# Nanobody mutations against a DUF6455 domain-containing protein

The target was a DUF6455 domain-containing protein from Paracoccaceae.

Target sequence: MIGYSETPLAWGLTRGMARVLGVNLAAAVVEGWLSRKELGHLVDRCEACSQKAACSAWLATAAGGPCPPVFCPNKSALEVLSLRH

Starting nanobody, numbered sequentially along the chain: QVKLQESGGGLVQPGESLTLSCAVSVRVSDFLEVGWYRQAPGKQREMVASILKIGKTRYLDSVKGRFTVSRDNTKNTVKLQMNSLKPEDTAIYYCNAAEKSGLTFTNYWGQGTQVTVSS

In silico complex, binder last:
Amino acid sequence: MIGYSETPLAWGLTRGMARVLGVNLAAAVVEGWLSRKELGHLVDRCEACSQKAACSAWLATAAGGPCPPVFCPNKSALEVLSLRH
Amino acid sequence: QVKLQESGGGLVQPGESLTLSCAVSVRVSDFLEVGWYRQAPGKQREMVASILKIGKTRYLDSVKGRFTVSRDNTKNTVKLQMNSLKPEDTAIYYCNAAEKSGLTFTNYWGQGTQVTVSS
């Protein structure tokens, strides 16, 4: 898991987007709703994302909206996880 | 095919106890979450108590300390011990089990059992 292929920025954006949508990624993993492999894929998608600046801007102004931005590669996964709190 | 069958509902006086049981047709330990929901007339269905595969329990605030959820992996049952029952606990109680395949979640429901606490 500490492979160092995922930057602190990618991790921060992934966690930040999840938290705005009400998803606690660590709790989801502990509870079984999200596997460690699936968590890795979420962070990898943020690492490869070309919209990090837009993501940071969206996170800075987010009012706790129920929808991730359309550009987010994790939109579908985070929406599914948010239905379980 | 997954089948859930509730039993143990009935009519009781305030302060009395009931035990609900849910028989599960497959290994109950295979689900990420099992538990109980309830729905009173004119209200939305609400989670009452659940137990996660890892053993963590969750309770609706208004039933904490009165209700206890448990799972028996040998008998493939989920139980809800309901103590100190109040008229506001009157509802149809549904057994629920949730499983996951990837990020697809499936809920299974029983037909429900009526619990009525006289007012």
């Amino acid at each position: 898991m500490i492979g160092y292929s995922e930057t602190p920025l990618a991790w921060g954006l992934t966690r930040g987007m999840a938290r705005v949508l009400g998803v606690n990624l660590a709790a989801a993993v502990v509870e079984g709703w999200l596997s460690r492999k699936e968590l890795g894929h979420l962070v990898d998608r943020c690492e490869a994302c070309s919209q990090k600046a837009a993501c940071s801007a969206w996170l800075a102004t987010a009012a706790g909206g129920p929808c991730p931005p359309v550009f987010c590669p994790n939109k579908s996964a985070l929406e599914v996880l948010s239905l379980r709190h | 095919q997954v089948k859930l069958q509730e039993s143990g509902g009935g009519l009781v006086q305030p302060g009395e106890s009931l035990t609900l049981s849910c028989a599960v047709s497959v290994r109950v330990s295979d689900f990420l979450e099992v538990g109980w929901y309830r729905q009173a007339p004119g209200k939305q269905r609400e989670m009452v108590a659940s137990i996660l595969k890892i053993g963590k329990t969750r309770y609706l605030d208004s039933v904490k300390g009165r209700f206890t959820v448990s799972r028996d992996n040998t008998k493939n049952t989920v139980k809800l011990q309901m103590n100190s029952l109040k008229p506001e606990d009157t509802a149809i109680y549904y057994c629920n089990a949730a499983e996951k395949s990837g990020l697809t979640f499936t809920n299974y429901w029983g037909q429900g059992t009526q619990v009525t606490v006289s007012s």

All structures and binding outcomes here were computed, and none was measured.

## Design 1: Leu52 to Asn

Mutating the binder's Leu52 to Asn was predicted to lower affinity. This CDR2 leucine had rested against the target's Glu31, and the variant could not be placed with confidence. Glutamate has a nonpolar stem beneath its charge, which leucine probably covered better than a polar amide could.

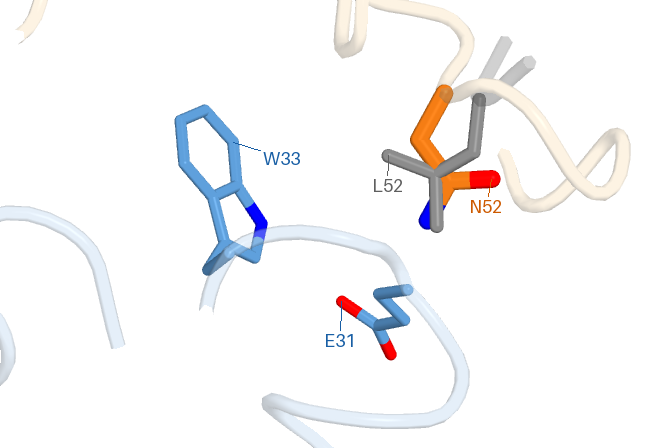
Leu52 to Asn near target Glu31 and Trp33, with the old side chain gray, the new one orange and target residues blue. Throughout, dashed lines are the polar contacts of just the one model drawn; some don't hold up in repeat predictions, and the text doesn't count them.

## Design 2: Ala98 to Gly, Ser101 to Arg, Asn107 to Asp

Together, Ala98 to Gly, Ser101 to Arg and Asn107 to Asp made for a worse predicted binder than the starting design. In CDR3, Ala98 had grazed target Trp33 and Arg84, Ser101 had no stable contact, and Asn107 had hydrogen-bonded to Arg84. No reliable pose emerged. Glycine may have loosened the loop, but the loss could not be assigned to one mutation.

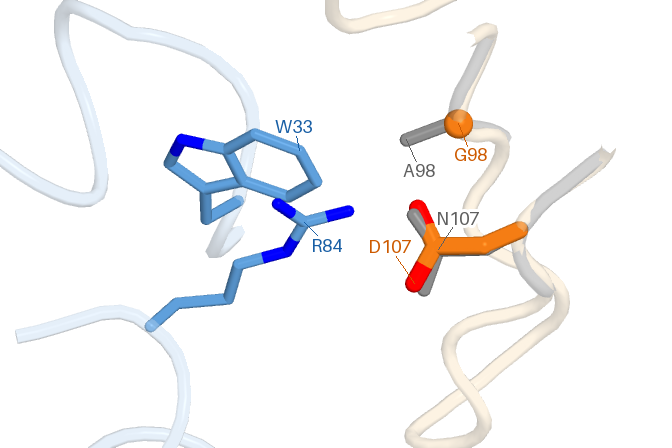
Asn107 to Asp and Ala98 to Gly near target Trp33 and Arg84, overlaid on the earlier pose.

## Design 3: Glu33 to Arg, Leu52 to Ala, Asn107 to Ser

For Glu33 to Arg, Leu52 to Ala and Asn107 to Ser, the predicted outcome was a loss of affinity. The binder's Glu33, in CDR1, had lain against target Trp33 and formed a salt bridge with Arg84. Reversing its charge plausibly introduced repulsion. The other mutations shortened side chains contacting target Glu31 and Arg84, and with the pose uncertain, any of the three could have contributed.

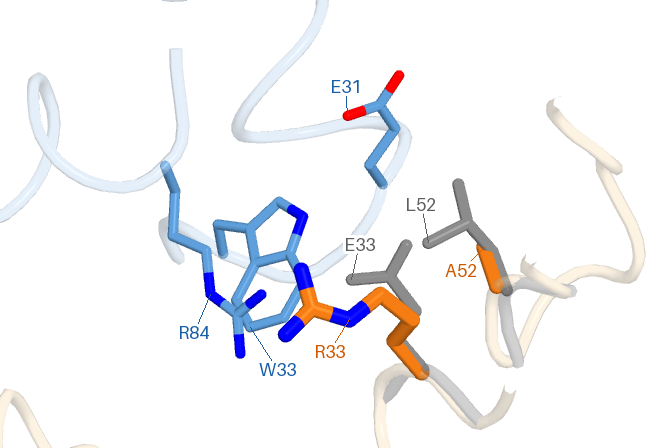
Glu33 to Arg and Leu52 to Ala near target Glu31, Trp33 and Arg84, overlaid on the earlier pose.

## Design 4: Gly102 to Leu

With Gly102 to Leu, predicted affinity was lower than for the current lead, still the starting design. This CDR3 glycine had only brushed target Glu38, and the variant had no dependable pose. Leucine may have crowded the site or restricted a backbone shape that glycine allowed.

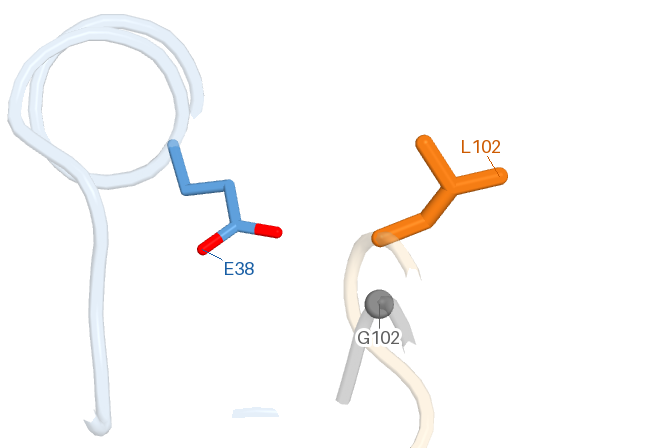
Gly102 to Leu beside target Glu38.

## Design 5: Thr57 to Ile

The Thr57 to Ile mutation seemed to do little to predicted binding. Neither side chain at this CDR2 position held a steady contact with the target, consistent with the similar result. The mutation was not kept.

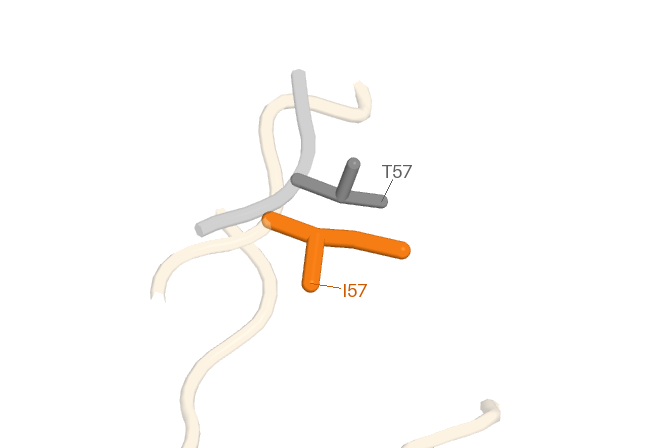
Thr57 to Ile, with no target residue close enough to draw.

## Design 6: Leu32 to Tyr

With Leu32 mutated to Tyr, the binder was expected to bind less strongly. In CDR1, Leu32 had sat against the target's loop residues Gly32 and Trp33. The variant's placement was uncertain, but a long, rigid ring may have been too much for a spot so close to the target backbone.

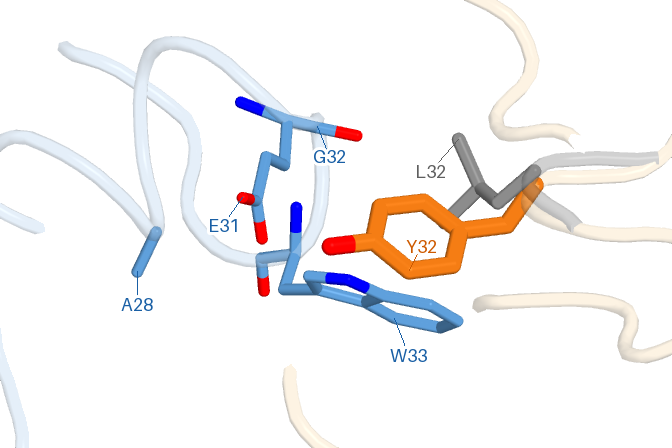
Leu32 to Tyr near target Ala28, Glu31, Gly32 and Trp33, overlaid on the earlier pose.

## Design 7: Ile54 to Leu

Ile54 to Leu was predicted to be affinity-lowering. The CDR2 isoleucine had packed against Val30 and Glu31 on a target helix, whereas the leucine variant found no convincing pose. The two residues have the same size, so the position of the branch may have mattered: isoleucine branches next to the backbone, leucine one carbon further out.

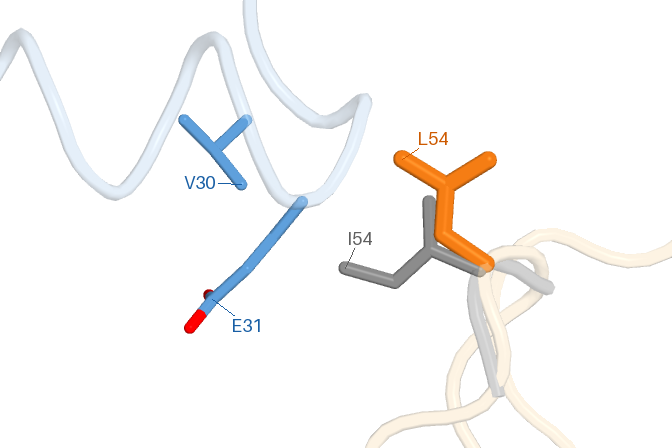
Ile54 to Leu near target Val30 and Glu31, overlaid on the earlier pose.

## Design 8: Leu103 to Val

Leu103 to Val made for an essentially unchanged binder in the prediction. This CDR3 leucine had contacted target Glu38, Ala77 and Leu81, while valine only skimmed Val80. The binder's Lys100 also traded its packing on target Trp33 for a hydrogen bond to that residue's backbone, which may have offset the loss. Leu103 was retained.

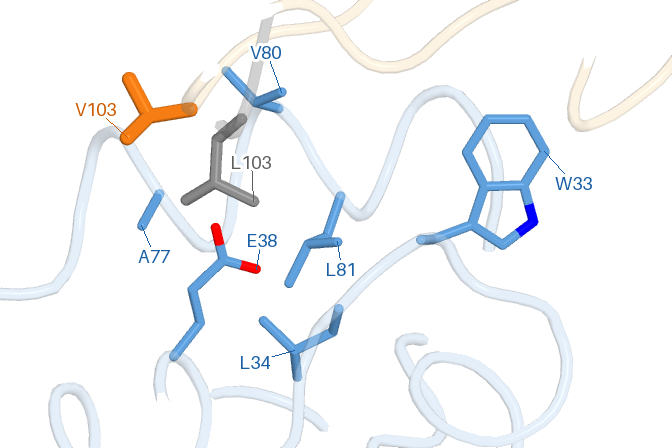
Leu103 to Val near target Trp33, Leu34, Glu38, Ala77, Val80 and Leu81.

## Design 9: Phe105 to Trp

The predicted outcome of Phe105 to Trp was a loss of affinity. This CDR3 phenylalanine had nestled among target Trp33, Val80, Leu81 and Arg84. The variant could not be positioned reliably, suggesting that this largely nonpolar patch did not accommodate the larger indole ring.

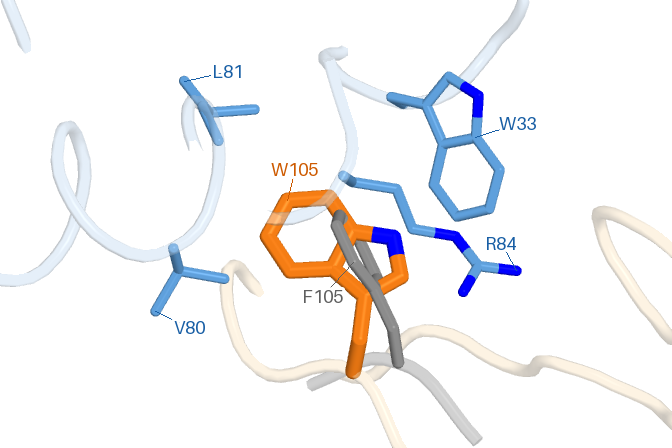
Phe105 to Trp near target Trp33, Val80, Leu81 and Arg84.

## Design 10: Leu32 to Tyr, Phe105 to Trp, Asn107 to Asp

Combining Leu32 to Tyr, Phe105 to Trp and Asn107 to Asp gave lower predicted affinity than the current lead. No trustworthy pose was obtained. Each aromatic mutation had already hurt alone, so the result said little about placing Asp107 near target Arg84.

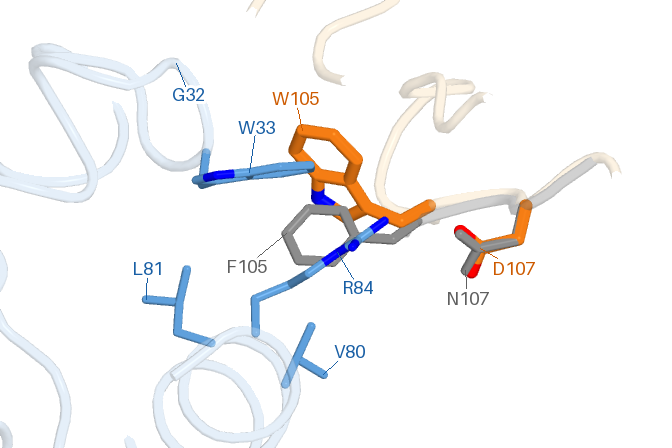
Phe105 to Trp and Asn107 to Asp near target Gly32, Trp33, Val80, Leu81 and Arg84, overlaid on the earlier pose.

## Design 11: Ile54 to Val, Ala98 to Leu, Asn107 to Asp

The combination of Ile54 to Val, Ala98 to Leu and Asn107 to Asp seemed to help predicted binding greatly. Leu98 packed against target Trp33 and Arg84, which alanine had scarcely reached. Asp107 formed a salt bridge with Arg84 in place of the neutral hydrogen bond. Val54 lost the contact with target Val30 but kept Glu31, and it preserved isoleucine's branching next to the backbone.

Fuller packing and better charge pairing were plausible explanations, although no mutation was isolated. Asp107 had also appeared in two weaker designs, so it did not guarantee a gain. All three mutations were carried forward as the current lead.

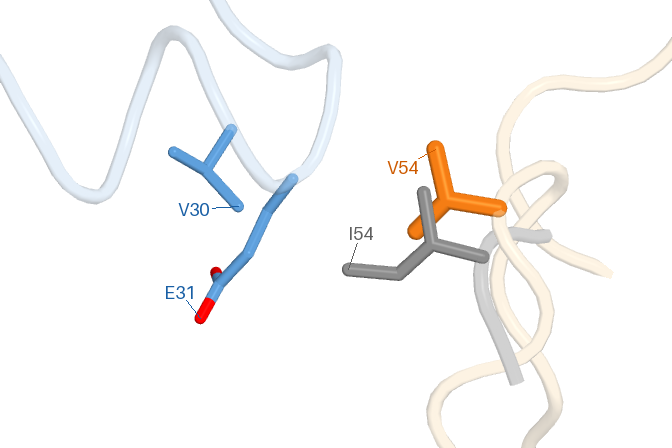
Ile54 to Val beside target Val30 and Glu31.

## Design 12: Leu32 to His, Leu98 to Asp, Leu103 to Gln

Given Leu32 to His, Leu98 to Asp and Leu103 to Gln, the binder was expected to bind far less strongly than the current lead. It adopted a different pose. His32 left target Gly32 and Trp33 to touch Val29 and hydrogen-bond to the backbone of Leu34 and Arg36. Asp98 formed a salt bridge with target Arg36, and Gln103 packed and hydrogen-bonded at target Met1. Making three leucines polar probably removed the packing that held the earlier pose, and the new bonds did not compensate.

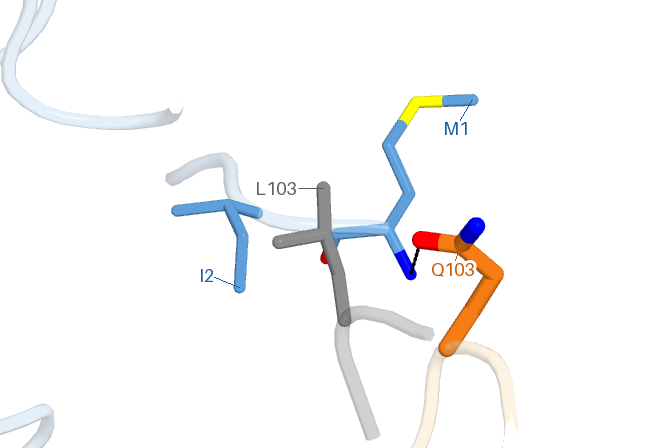
Leu103 to Gln near target Met1 and Ile2, with the old binder overlaid on the new pose.

## Design 13: Leu32 to Pro, Leu52 to Tyr, Asp107 to Asn

Leu32 to Pro, Leu52 to Tyr and Asp107 to Asn were together predicted to lower affinity sharply. Pro32 kept target Trp33 but lost Gly32. Leu52 had contacted both target Glu31 and Trp33 in the current lead, whereas Tyr52 kept Trp33, lost Glu31 and hydrogen-bonded to the backbone of Arg84. Asn107 only grazed Arg84.

CDR3 contacts shifted too, with Leu103 exchanging target Ala77 for Arg45 and Phe105 picking up Ala77. The missing salt bridge and altered packing could both have contributed.

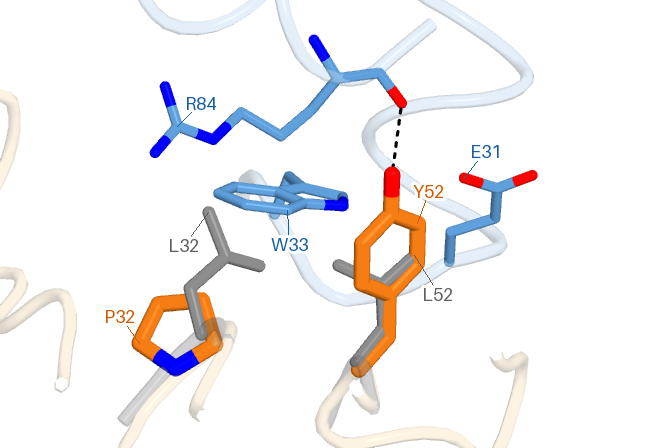
Leu52 to Tyr and Leu32 to Pro near target Glu31, Trp33 and Arg84, with the old binder overlaid on the new pose.

## Design 14: Thr57 to Ile

On this background, Thr57 to Ile made for a better predicted binder. Position 57 still had no stable target contact, but the binder's framework residue Tyr37 gained a hydrogen bond to target Arg84. Any effect was presumably indirect, and the contacts did not explain why the same mutation had been neutral earlier. Ile57 was carried forward in the current lead.

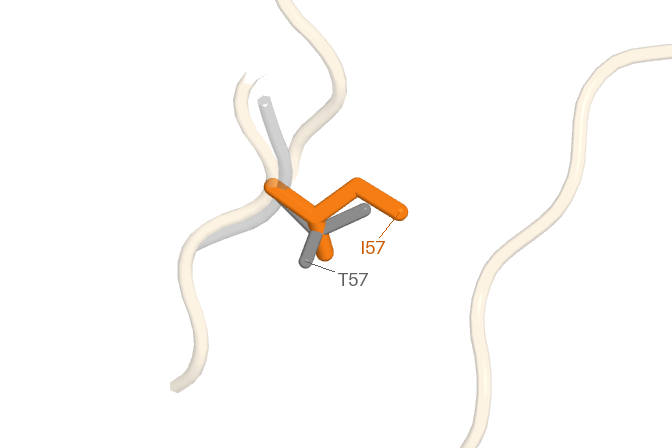
Thr57 to Ile, with the old binder overlaid on the new pose and no target residue close enough to draw.

## Design 15: Leu32 to Ile, Leu52 to Phe, Leu103 to Asp

For Leu32 to Ile, Leu52 to Phe and Leu103 to Asp, the prediction was a large loss of affinity. In the current lead, Leu103 lay against target Glu38 and Leu42, so aspartate risked repelling the former while offering little to the latter. The other mutations reshaped side chains resting on target Glu31, Gly32 and Trp33. With no credible pose, their contributions remained unresolved.

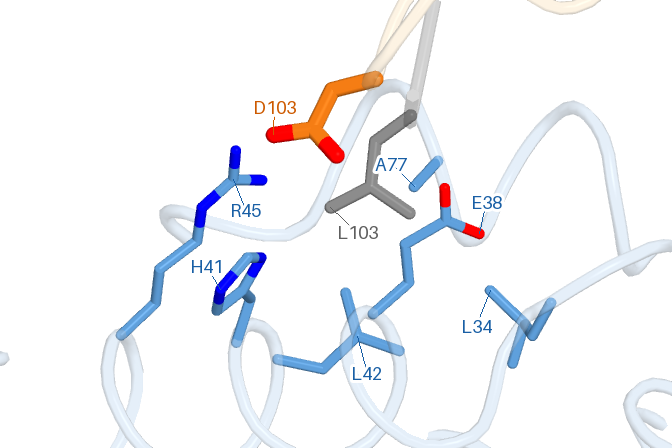
Leu103 to Asp near target Leu34, Glu38, His41, Leu42, Arg45 and Ala77, overlaid on the earlier pose.

## Design 16: Ser101 to Glu

With Ser101 to Glu, predicted affinity was similar to that of the current lead. Neither residue at this CDR3 position engaged the target steadily, so the added charge apparently had little to act on. Ser101 stayed.

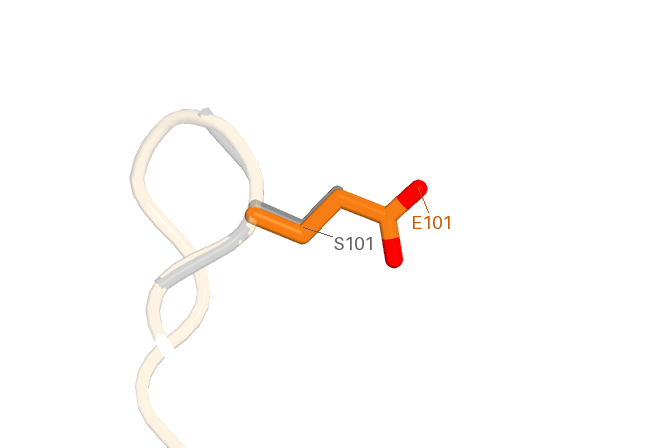
Ser101 to Glu, with no target residue close enough to draw.

## Design 17: Leu32 to Val, Glu33 to Gly, Phe105 to Gly

Together, Leu32 to Val, Glu33 to Gly and Phe105 to Gly seemed to hurt predicted binding severely. The mutations shortened a side chain on target Gly32 and Trp33, removed one bridging to Arg84, and deleted the ring lying on Val80. The pose became uncertain, probably through some combination of lost contacts and more flexible loops.

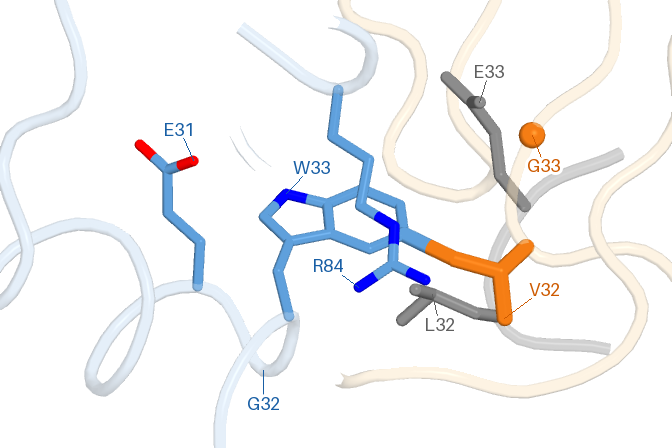
Leu32 to Val and Glu33 to Gly near target Glu31, Gly32, Trp33 and Arg84.

## The best design and what the target wants

Design 14 was the best overall, carrying Ile54 to Val, Thr57 to Ile, Ala98 to Leu and Asn107 to Asp. It was predicted to bind far better than the start, although its modelled interface was only moderately confident.

Final sequence: QVKLQESGGGLVQPGESLTLSCAVSVRVSDFLEVGWYRQAPGKQREMVASILKVGKIRYLDSVKGRFTVSRDNTKNTVKLQMNSLKPEDTAIYYCNALEKSGLTFTDYWGQGTQVTVSS

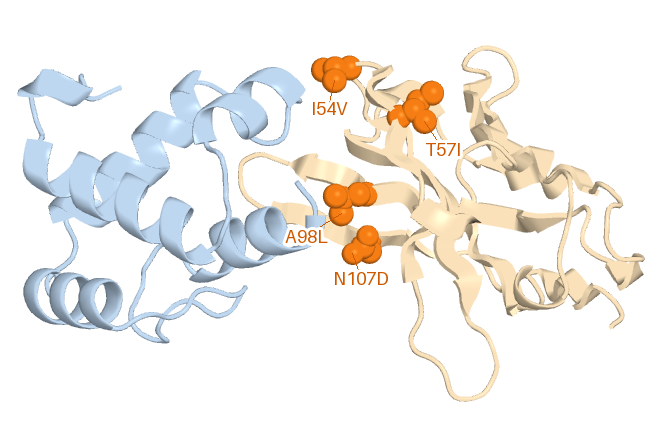
The final complex, with the target pale blue, the binder pale orange and side chains that differ from the start as orange spheres.

The predictions favored a binder built around target Trp33 and Arg84. Trp33 was covered by the binder's Leu32, Leu52 and Leu98, along with Glu33 and Lys100. Arg84 met acidic side chains at binder positions 33 and 107, hydrogen bonds from Tyr37 and Asn96, and packing from Leu98. The binder's Arg58 also hydrogen-bonded to the backbone of target Arg84 and His85.

Around that core, the favored design paired target Glu31 with Lys56 and target Glu38 with Lys100, although neither lysine was mutated. It kept nonpolar side chains of modest size, with Val54 on target Glu31, Leu103 on Glu38 and Leu42, and Phe105 on Val80. Binder position 103 tolerated valine, and position 101 tolerated glutamate.

Single mutations argued against larger rings at binder positions 32 and 105, asparagine at 52, and leucine at 54 or 102. Combined mutations suggested, less directly, avoiding polar replacements for the interface leucines and the removal of either acid facing target Arg84.